The surface this nanobody covered was a patchwork of short strands and the loops around them, with hydrophobic side chains set among histidines, arginines and acidic residues. It belongs to a VOC domain-containing protein from Enterocloster bolteae. All structures and binding effects described here were inferred by computation, not observed in an experiment.

Target sequence: MKEGSGLHHVALNVPDINKKMNLFKNVFGMAVTEIDGPDECPRQVWFDGGIQLISHPEDKGCSIAHIALTSRELKNYVTASEEFGADTLPRGENWLHFPDRLVIELMCEAENRSEVKSGQ

Starting nanobody: QVQLQESGGGLVQAGDSLRLSCAASGRYVDLYDLGWFRQAPGKEREFVAGISWDGDSTHYADFVKGRFTISRDNVKNTVYLQMNSLKPEDTAVYYCAAVVGVSLRYATDEDAYWGQGTQVTVSS

Here is the predicted structure of the unmutated complex.
């Protein structure tokens, strides 16, 4: 078993989600795996290449919303992260908010499961 | 964990002004984006206004049309909604919300800490 976490995805706040979705699909060749919201104006989009887009039309540029990490030691990492000032967020105990505004989603590694649950 | 408490609601006449307040407390509360939603009877909760954690960015729903102004006091950790030129259509329960890492405009119930709400009633 791996001893450390792996990167699962990076979530980006984007002002024009349709334009950015087309960039990752048509230029970088990533497949959409899930859409949240109306087809023509999604709230969020996930790609198989490890990109999540979050619509933030009020922003003037892109920014990182959160980083999702895989782990087989989820509870241990939540506990250990408290030493670095982590606080949990409303979405769940696996969502960590740090004093420098870093947000980490911890995802359990899926082994032979029919579905990987999407992170938000 | 963040706690939010709204105040300042009431019954007013069309054309009047109200100022809503939301006191935020808890761990890292100064790092949260804060905002206001509203819910009229029989309707879905809708975004009204938001302000970034540092106060540099504000956002408004289209229906606001310059009538409302959001601001925050980072010393008191309080967000305000100044509502001018109130209309009967503004009648609703107004909720304060706190998020980090997600957009306020599209926040779901699970994304945010929520207050209990304050009633605003605008009579014609």
């Amino acid at each position: 078993m791996k001893e450390g976490s792996g990167l699962h995805h990076v979530a980006l706040n984007v002002p024009d989600i349709n334009k950015k979705m087309n960039l990752f699909k048509n230029v970088f060749g990533m497949a959409v795996t899930e859409i949240d919201g109306p087809d023509e104006c999604p709230r969020q989009v996930w790609f198989d290449g490890g990109i999540q887009l979050i619509s933030h039309p009020e922003d003037k540029g892109c920014s990182i919303a959160h980083i999702a990490l895989t782990s087989r030691e989820l509870k241990n990492y939540v506990t250990a992260s408290e030493e670095f000032g982590a606080d949990t967020l409303p979405r769940g105990e696996n969502w960590l908010h740090f004093p420098d505004r870093l947000v980490i989603e911890l995802m359990c590694e899926a082994e032979n499961r029919s579905e990987v649950k999407s992170g938000q | 964990q963040v706690q939010l408490q709204e105040s300042g609601g009431g019954l007013v006449q069309a054309g009047d002004s109200l100022r809503l307040s939301c006191a935020a407390s808890g761990r890292y509360v100064d790092l949260y984006d804060l905002g206001w939603f509203r819910q009229a009877p029989g309707k879905e909760r809708e975004f009204v206004a938001g302000i970034s954690w540092d106060g540099d960015s504000t956002h408004y729903a289209d229906f606001v049309k310059g009538r409302f102004t959001i601001s925050r006091d980072n010393v008191k950790n309080t967000v305000y909604l100044q509502m001018n030129s109130l209309k009967p259509e503004d009648t609703a329960v107004y909720y304060c919300a706190a998020v980090v890492g997600v957009s306020l405009r599209y926040a779901t119930d699970e994304d945010a800490y929520w207050g209990q709400g304050t009633q605003v009633t605008v009579s014609s």

Residues are numbered sequentially along each chain, without an antibody numbering scheme. Every mutation was made in the binder, and each mutant was compared with the parent sequence, the best design up to that point.

## Mutant 1: Y32G

Y32, in CDR1, rested against the target's L89 and H97. With glycine there, the mutant was a far poorer predicted binder, and no reliable complex could be modelled. Removing the ring probably took away an important piece of packing.

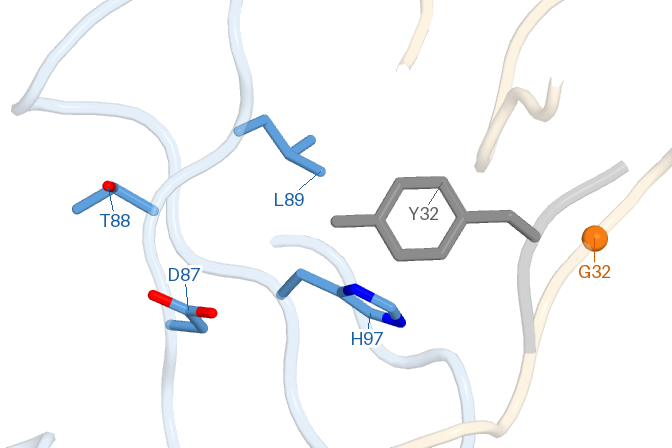
Y32G near target L89 and H97, with the old side chain gray, the new residue orange and the target blue, as in all the close-ups. Each close-up shows one of several predicted models, with close polar atoms joined by dashes; the text follows the consensus of the predictions, so the two can differ.

## Mutant 2: Y106V+Y113I

Both tyrosines sat in CDR3. Y106 lay against target R43, S55 and P57, while Y113 touched P90 and hydrogen-bonded to the backbone of T88. The pair scored below the parent sequence. V106 made only a backbone hydrogen bond to R43, and I113 kept just the P90 contact. The shorter side chains covered less of the target, which may explain the drop.

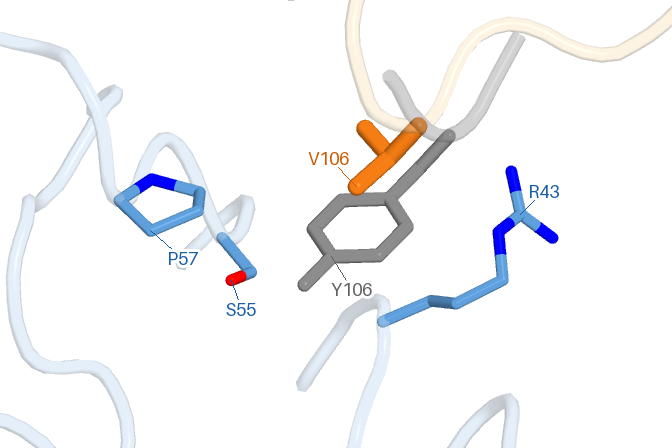
Y106V beside target R43, S55 and P57.

## Mutant 3: Y113D

Here Y113, with its contacts to target T88 and P90, was changed alone. The mutant scored level with the parent sequence and was not kept. D113 still touched P90 but lost the hydrogen bond, while the binder's Q1 gained contacts along target T88, L89 and P90, perhaps compensating. Tyrosine looked dispensable here, hinting that Y106V was the costlier half of mutant 2.

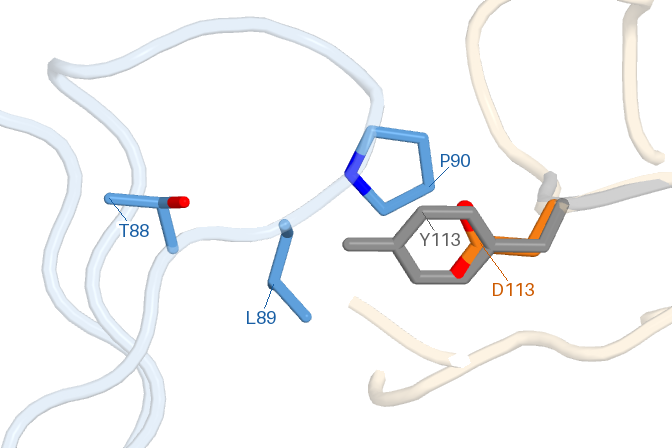
Y113D beside target T88, L89 and P90.

## Mutant 4: V100D+G101V

In CDR3, V100 sat against target L89 and H97, and G101 only grazed A65, H66 and V103. This mutant scored far below the parent sequence and had no dependable binding pose. Burying a carboxylate beside leucine would be costly, and a branched valine might not suit the loop where glycine had been. Either could have been responsible.

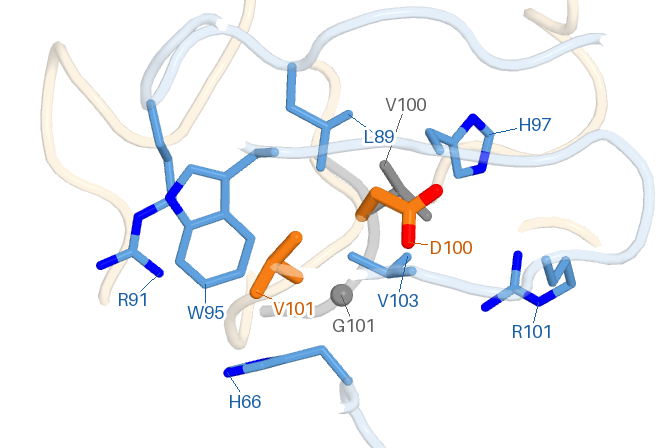
V100D+G101V among target H66, L89, H97 and V103.

## Mutant 5: G101N+S103P

The binder's G101 had made only marginal contact, and nearby S103 leaned on target H56. Changing both gave a better predicted binder, which became the parent sequence.

N101 hydrogen-bonded through its backbone to target N13, made further hydrogen bonds to the backbone of A65 and to R101, and nestled against A65 and V103. P103 kept H56 and added I54, although the binder's Y106 lost touch with target R43 and S55. Asparagine likely satisfied polar groups that glycine could not reach, and proline may have stiffened the loop, but their contributions were not separated.

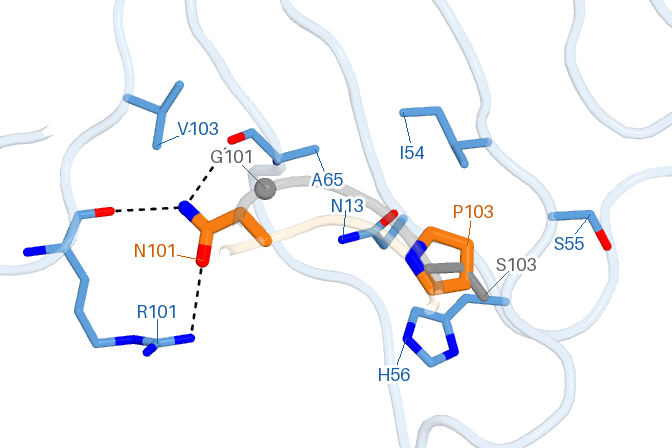
G101N+S103P with target N13, I54, H56, A65, R101 and V103.

## Mutant 6: L34M+T108P

L34, in CDR1, had no consistent contact with the target, and T108, in CDR3, just brushed target R91. The mutant scored above the parent sequence, and both mutations were carried forward. M34 remained off the interface, and P108 only skimmed target Q44 and R91, so the contacts did not explain the gain. Better internal packing or a more rigid CDR3 was possible.

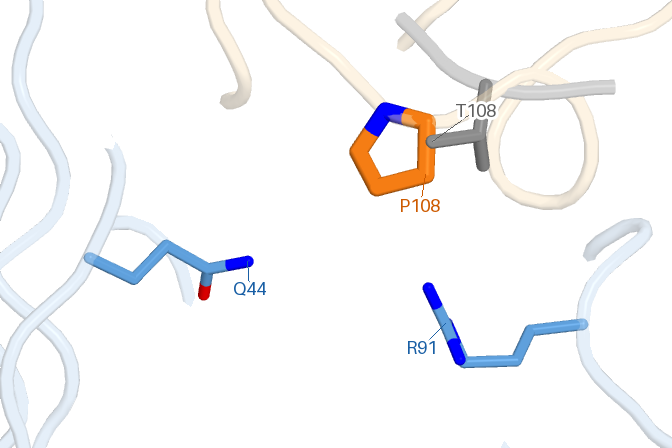
T108P near target Q44 and R91.

## Mutant 7: H59Q+D111P

H59, in CDR2, lay against target E58, and D111, in CDR3, formed a salt bridge with target R91. The result was a much poorer predicted binder whose placement was uncertain. Proline could not pair with arginine and may have distorted the backbone next to the binder's E110, which also bonded to R91. H59Q could have contributed too.

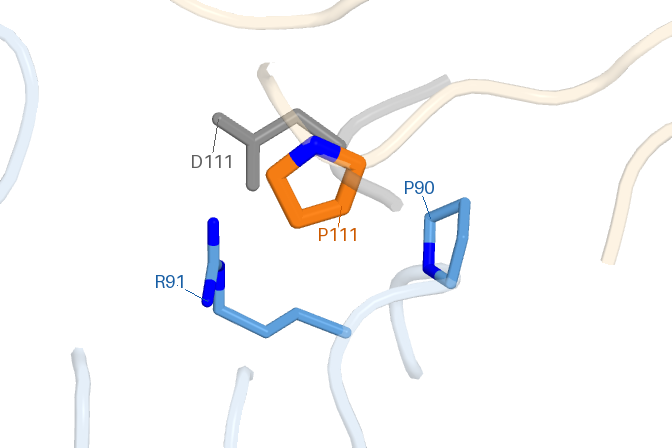
D111P laid onto the parent sequence's pose, near target P90 and R91.

## Mutant 8: N101M+R105A

The binder's N101 held a web of hydrogen bonds to target N13, A65 and R101, and its R105 formed a salt bridge with E58. Replacing them put the mutant far below the parent sequence. M101 lay against target R91, W95 and V103 with none of those bonds, and A105 made no lasting contact. Greasy packing apparently could not make up for the combined loss of polar interactions.

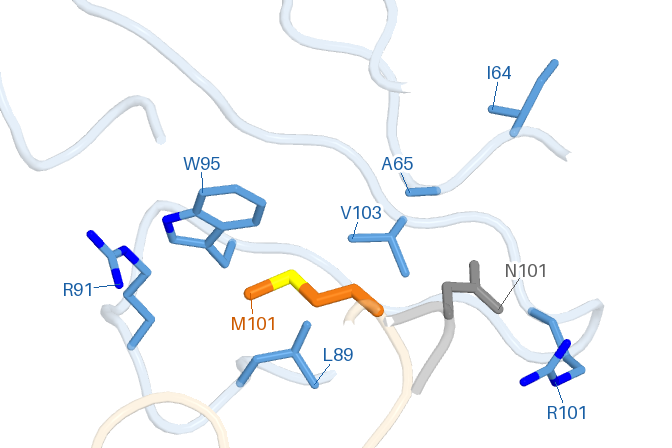
N101M among target A65, R91, W95, R101 and V103.

## Mutant 9: V102T

V102, in CDR3, lightly touched target N13, I54, H56 and A65. Threonine, though nearly the same shape, made a poorer predicted binder. T102 retained only faint contact with N13 and H56. A hydroxyl may have been less suited than a methyl to the neighborhood of I54 and A65, though such light contacts gave little to go on.

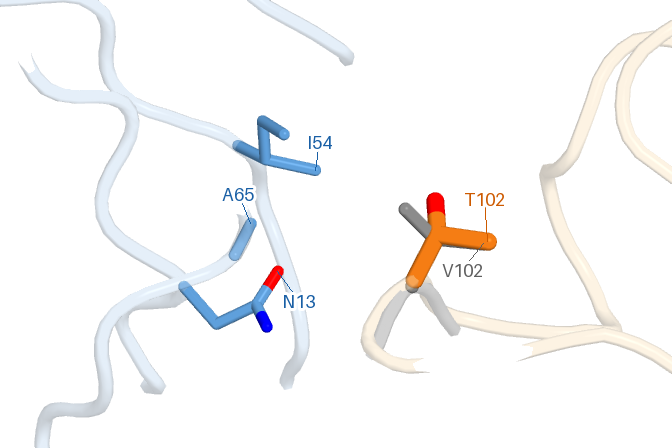
V102T near target N13, I54 and A65.

## Mutant 10: Y32R+V102L

By this point the binder's Y32 hydrogen-bonded to target H97 as well as packing against it and L89, while V102 still made only glancing contacts. The mutant scored far below the parent sequence, with no trustworthy pose. Given the Y32G result, losing the ring was the likelier cause, although leucine was not tested alone.

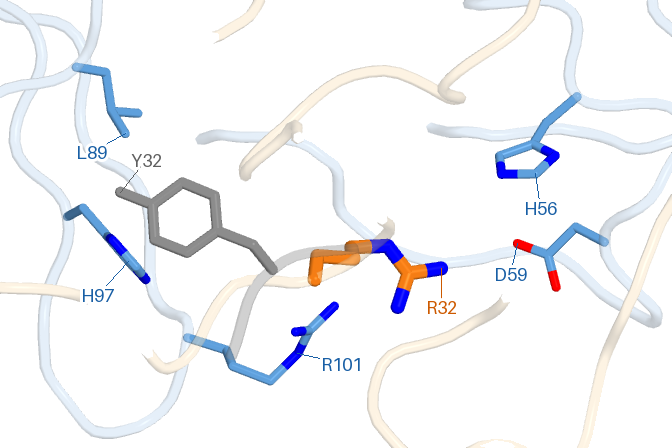
Y32R laid onto the parent sequence's pose, among target H56, D59, L89, H97 and R101.

## Mutant 11: W53E+V102Y

W53, in CDR2, lay against target R101, and V102 sat loosely near target I54 and A65. This combination was a poorer predicted binder. E53 hardly reached R101 and formed no salt bridge, despite its complementary charge. Y102 pressed against I54 and A65 and hydrogen-bonded to H66, but the binder's Y32 lost target L89 and its V100 lost target V103. The loss of tryptophan's broad face, or a shift forced by the bulky tyrosine, may have outweighed the new contacts.

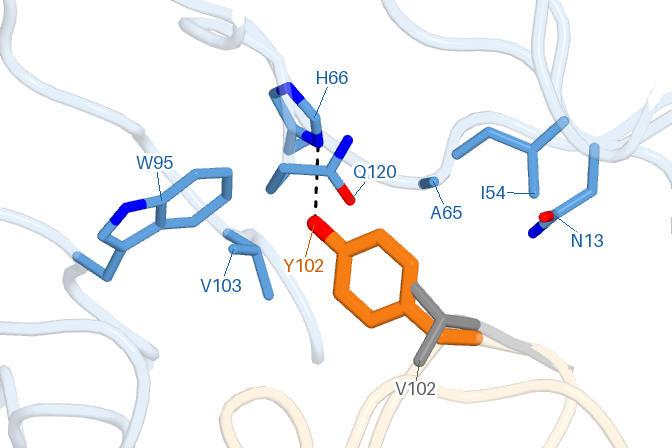
V102Y with target N13, I54, A65 and H66.

## Mutant 12: Y28M+V100L

Y28, in CDR1, hydrogen-bonded to the backbone of target G85 and spread across G85, D87, H97 and P99. V100 touched target L89, H97 and V103. The mutant fell below the parent sequence. M28 kept only H97 and P99, and L100 only H97, although the binder's R27 picked up a bond to the G85 backbone. Both replacements were hydrophobic, so shape and hydrogen bonding probably mattered beyond greasiness.

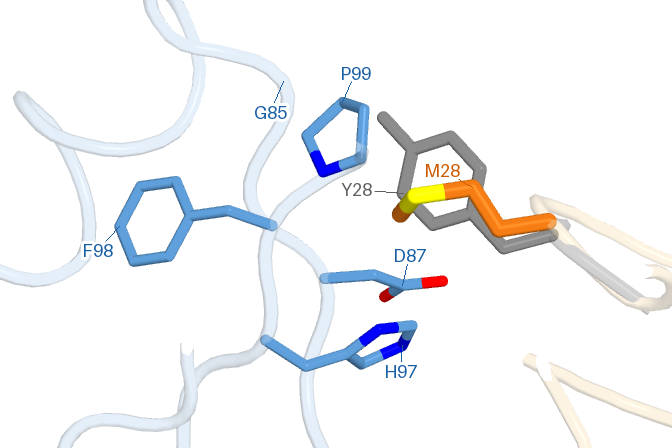
Y28M with target G85, D87, H97 and P99.

## Mutant 13: V29A

V29, in CDR1, had no persistent contact with the target. Alanine scored about the same and was not adopted. A29 also stayed clear of the target, consistent with a position that contributed little to the interface.

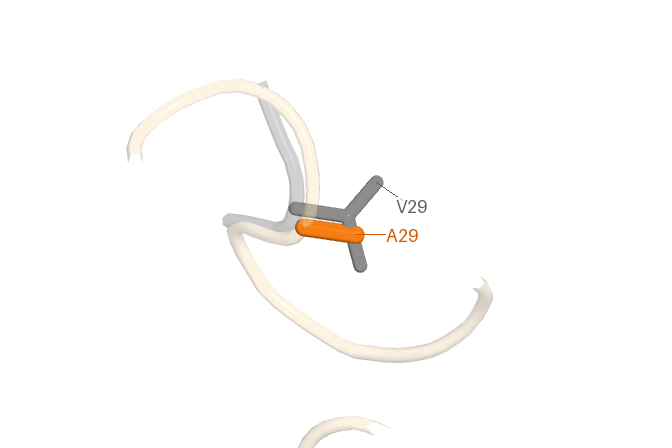
V29A, with no target residue close enough to be drawn.

## Mutant 14: Y32K+D111E

These mutations replaced the binder's ring against target L89 and H97 and its salt bridge partner for R91. A far poorer predicted binder resulted. K32 only grazed target H56, D59 and R101, and E111 lay against W95 without the salt bridge, despite keeping the charge. The binder's R27 also lost target A86 and D87, while its Y113 moved onto L89 and H97. The whole nanobody seemed to have shifted, plausibly because two anchors were disturbed at once.

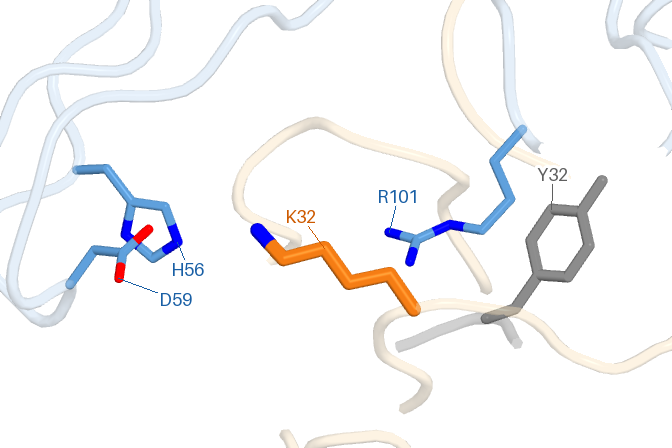
Y32K near target H56, D59 and R101, with the old binder laid onto the new pose.

## Mutant 15: L31D

L31, in CDR1, packed against target H97, P99 and R101 and hydrogen-bonded to R101 through its backbone. Aspartate scored above the parent sequence and was kept. D31 gave up P99 but stayed against H97 and R101, hydrogen-bonding to H97 and to the R101 backbone. The binder's V100 also gained contact with target R101. A short polar side chain likely suited this histidine and arginine surface better than leucine, even without a salt bridge.

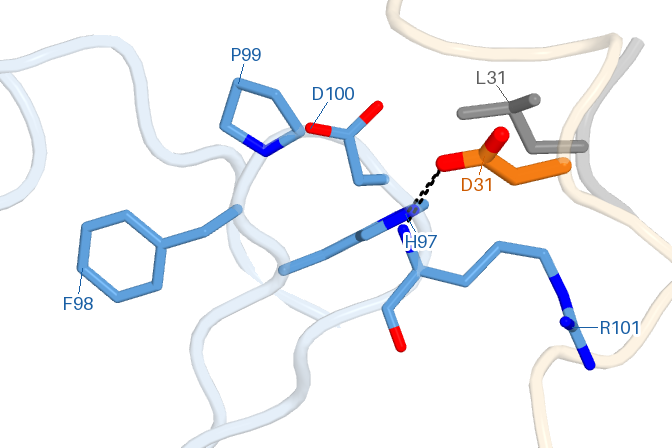
L31D with target H97, P99 and R101.

## What this target wants

Mutant 15 was the best design overall. Carrying L31D+L34M+G101N+S103P+T108P, it was a far better predicted binder than the starting nanobody, with a confidently modelled interface.

Final sequence: QVQLQESGGGLVQAGDSLRLSCAASGRYVDDYDMGWFRQAPGKEREFVAGISWDGDSTHYADFVKGRFTISRDNVKNTVYLQMNSLKPEDTAVYYCAAVVNVPLRYAPDEDAYWGQGTQVTVSS

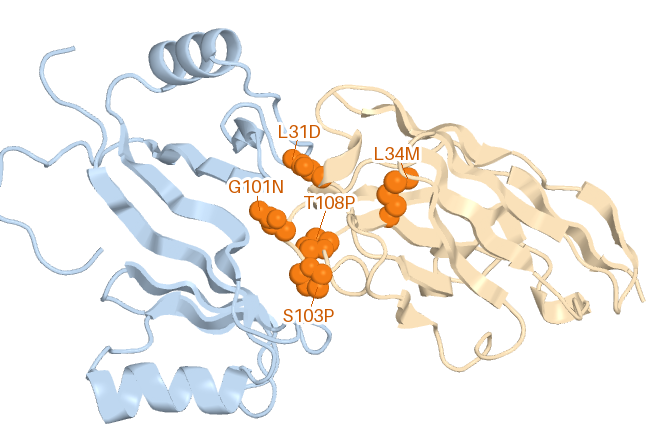
The final complex, with the target pale blue, the binder pale orange and side chains that differ from the start shown as orange spheres.

The predictions favored a mix of close packing and short polar side chains around target H97 and R101. The clearest single-mutation evidence was for the binder's aromatic Y32, its hydrogen-bonding D31 and, nearby, valine over threonine at 102. Paired mutations supported a compact hydrophobic V100 against target L89 and V103, a polar N101 reaching N13 and A65, and P103 against I54 and H56.

Toward the edges, the favored design kept the rings of Y28, W53 and Y106 on target P99, R101 and P57 respectively, and D111 paired with target R91. M34 and P108 helped as a pair for unclear reasons, while binder positions 29 and 113 each tolerated a substitution.

The changes to avoid, by these predictions, were glycine or a long basic side chain at 32 and, on the weaker evidence of pairs, aspartate or leucine at 100, hydrophobic residues at 101, and proline or even glutamate at 111.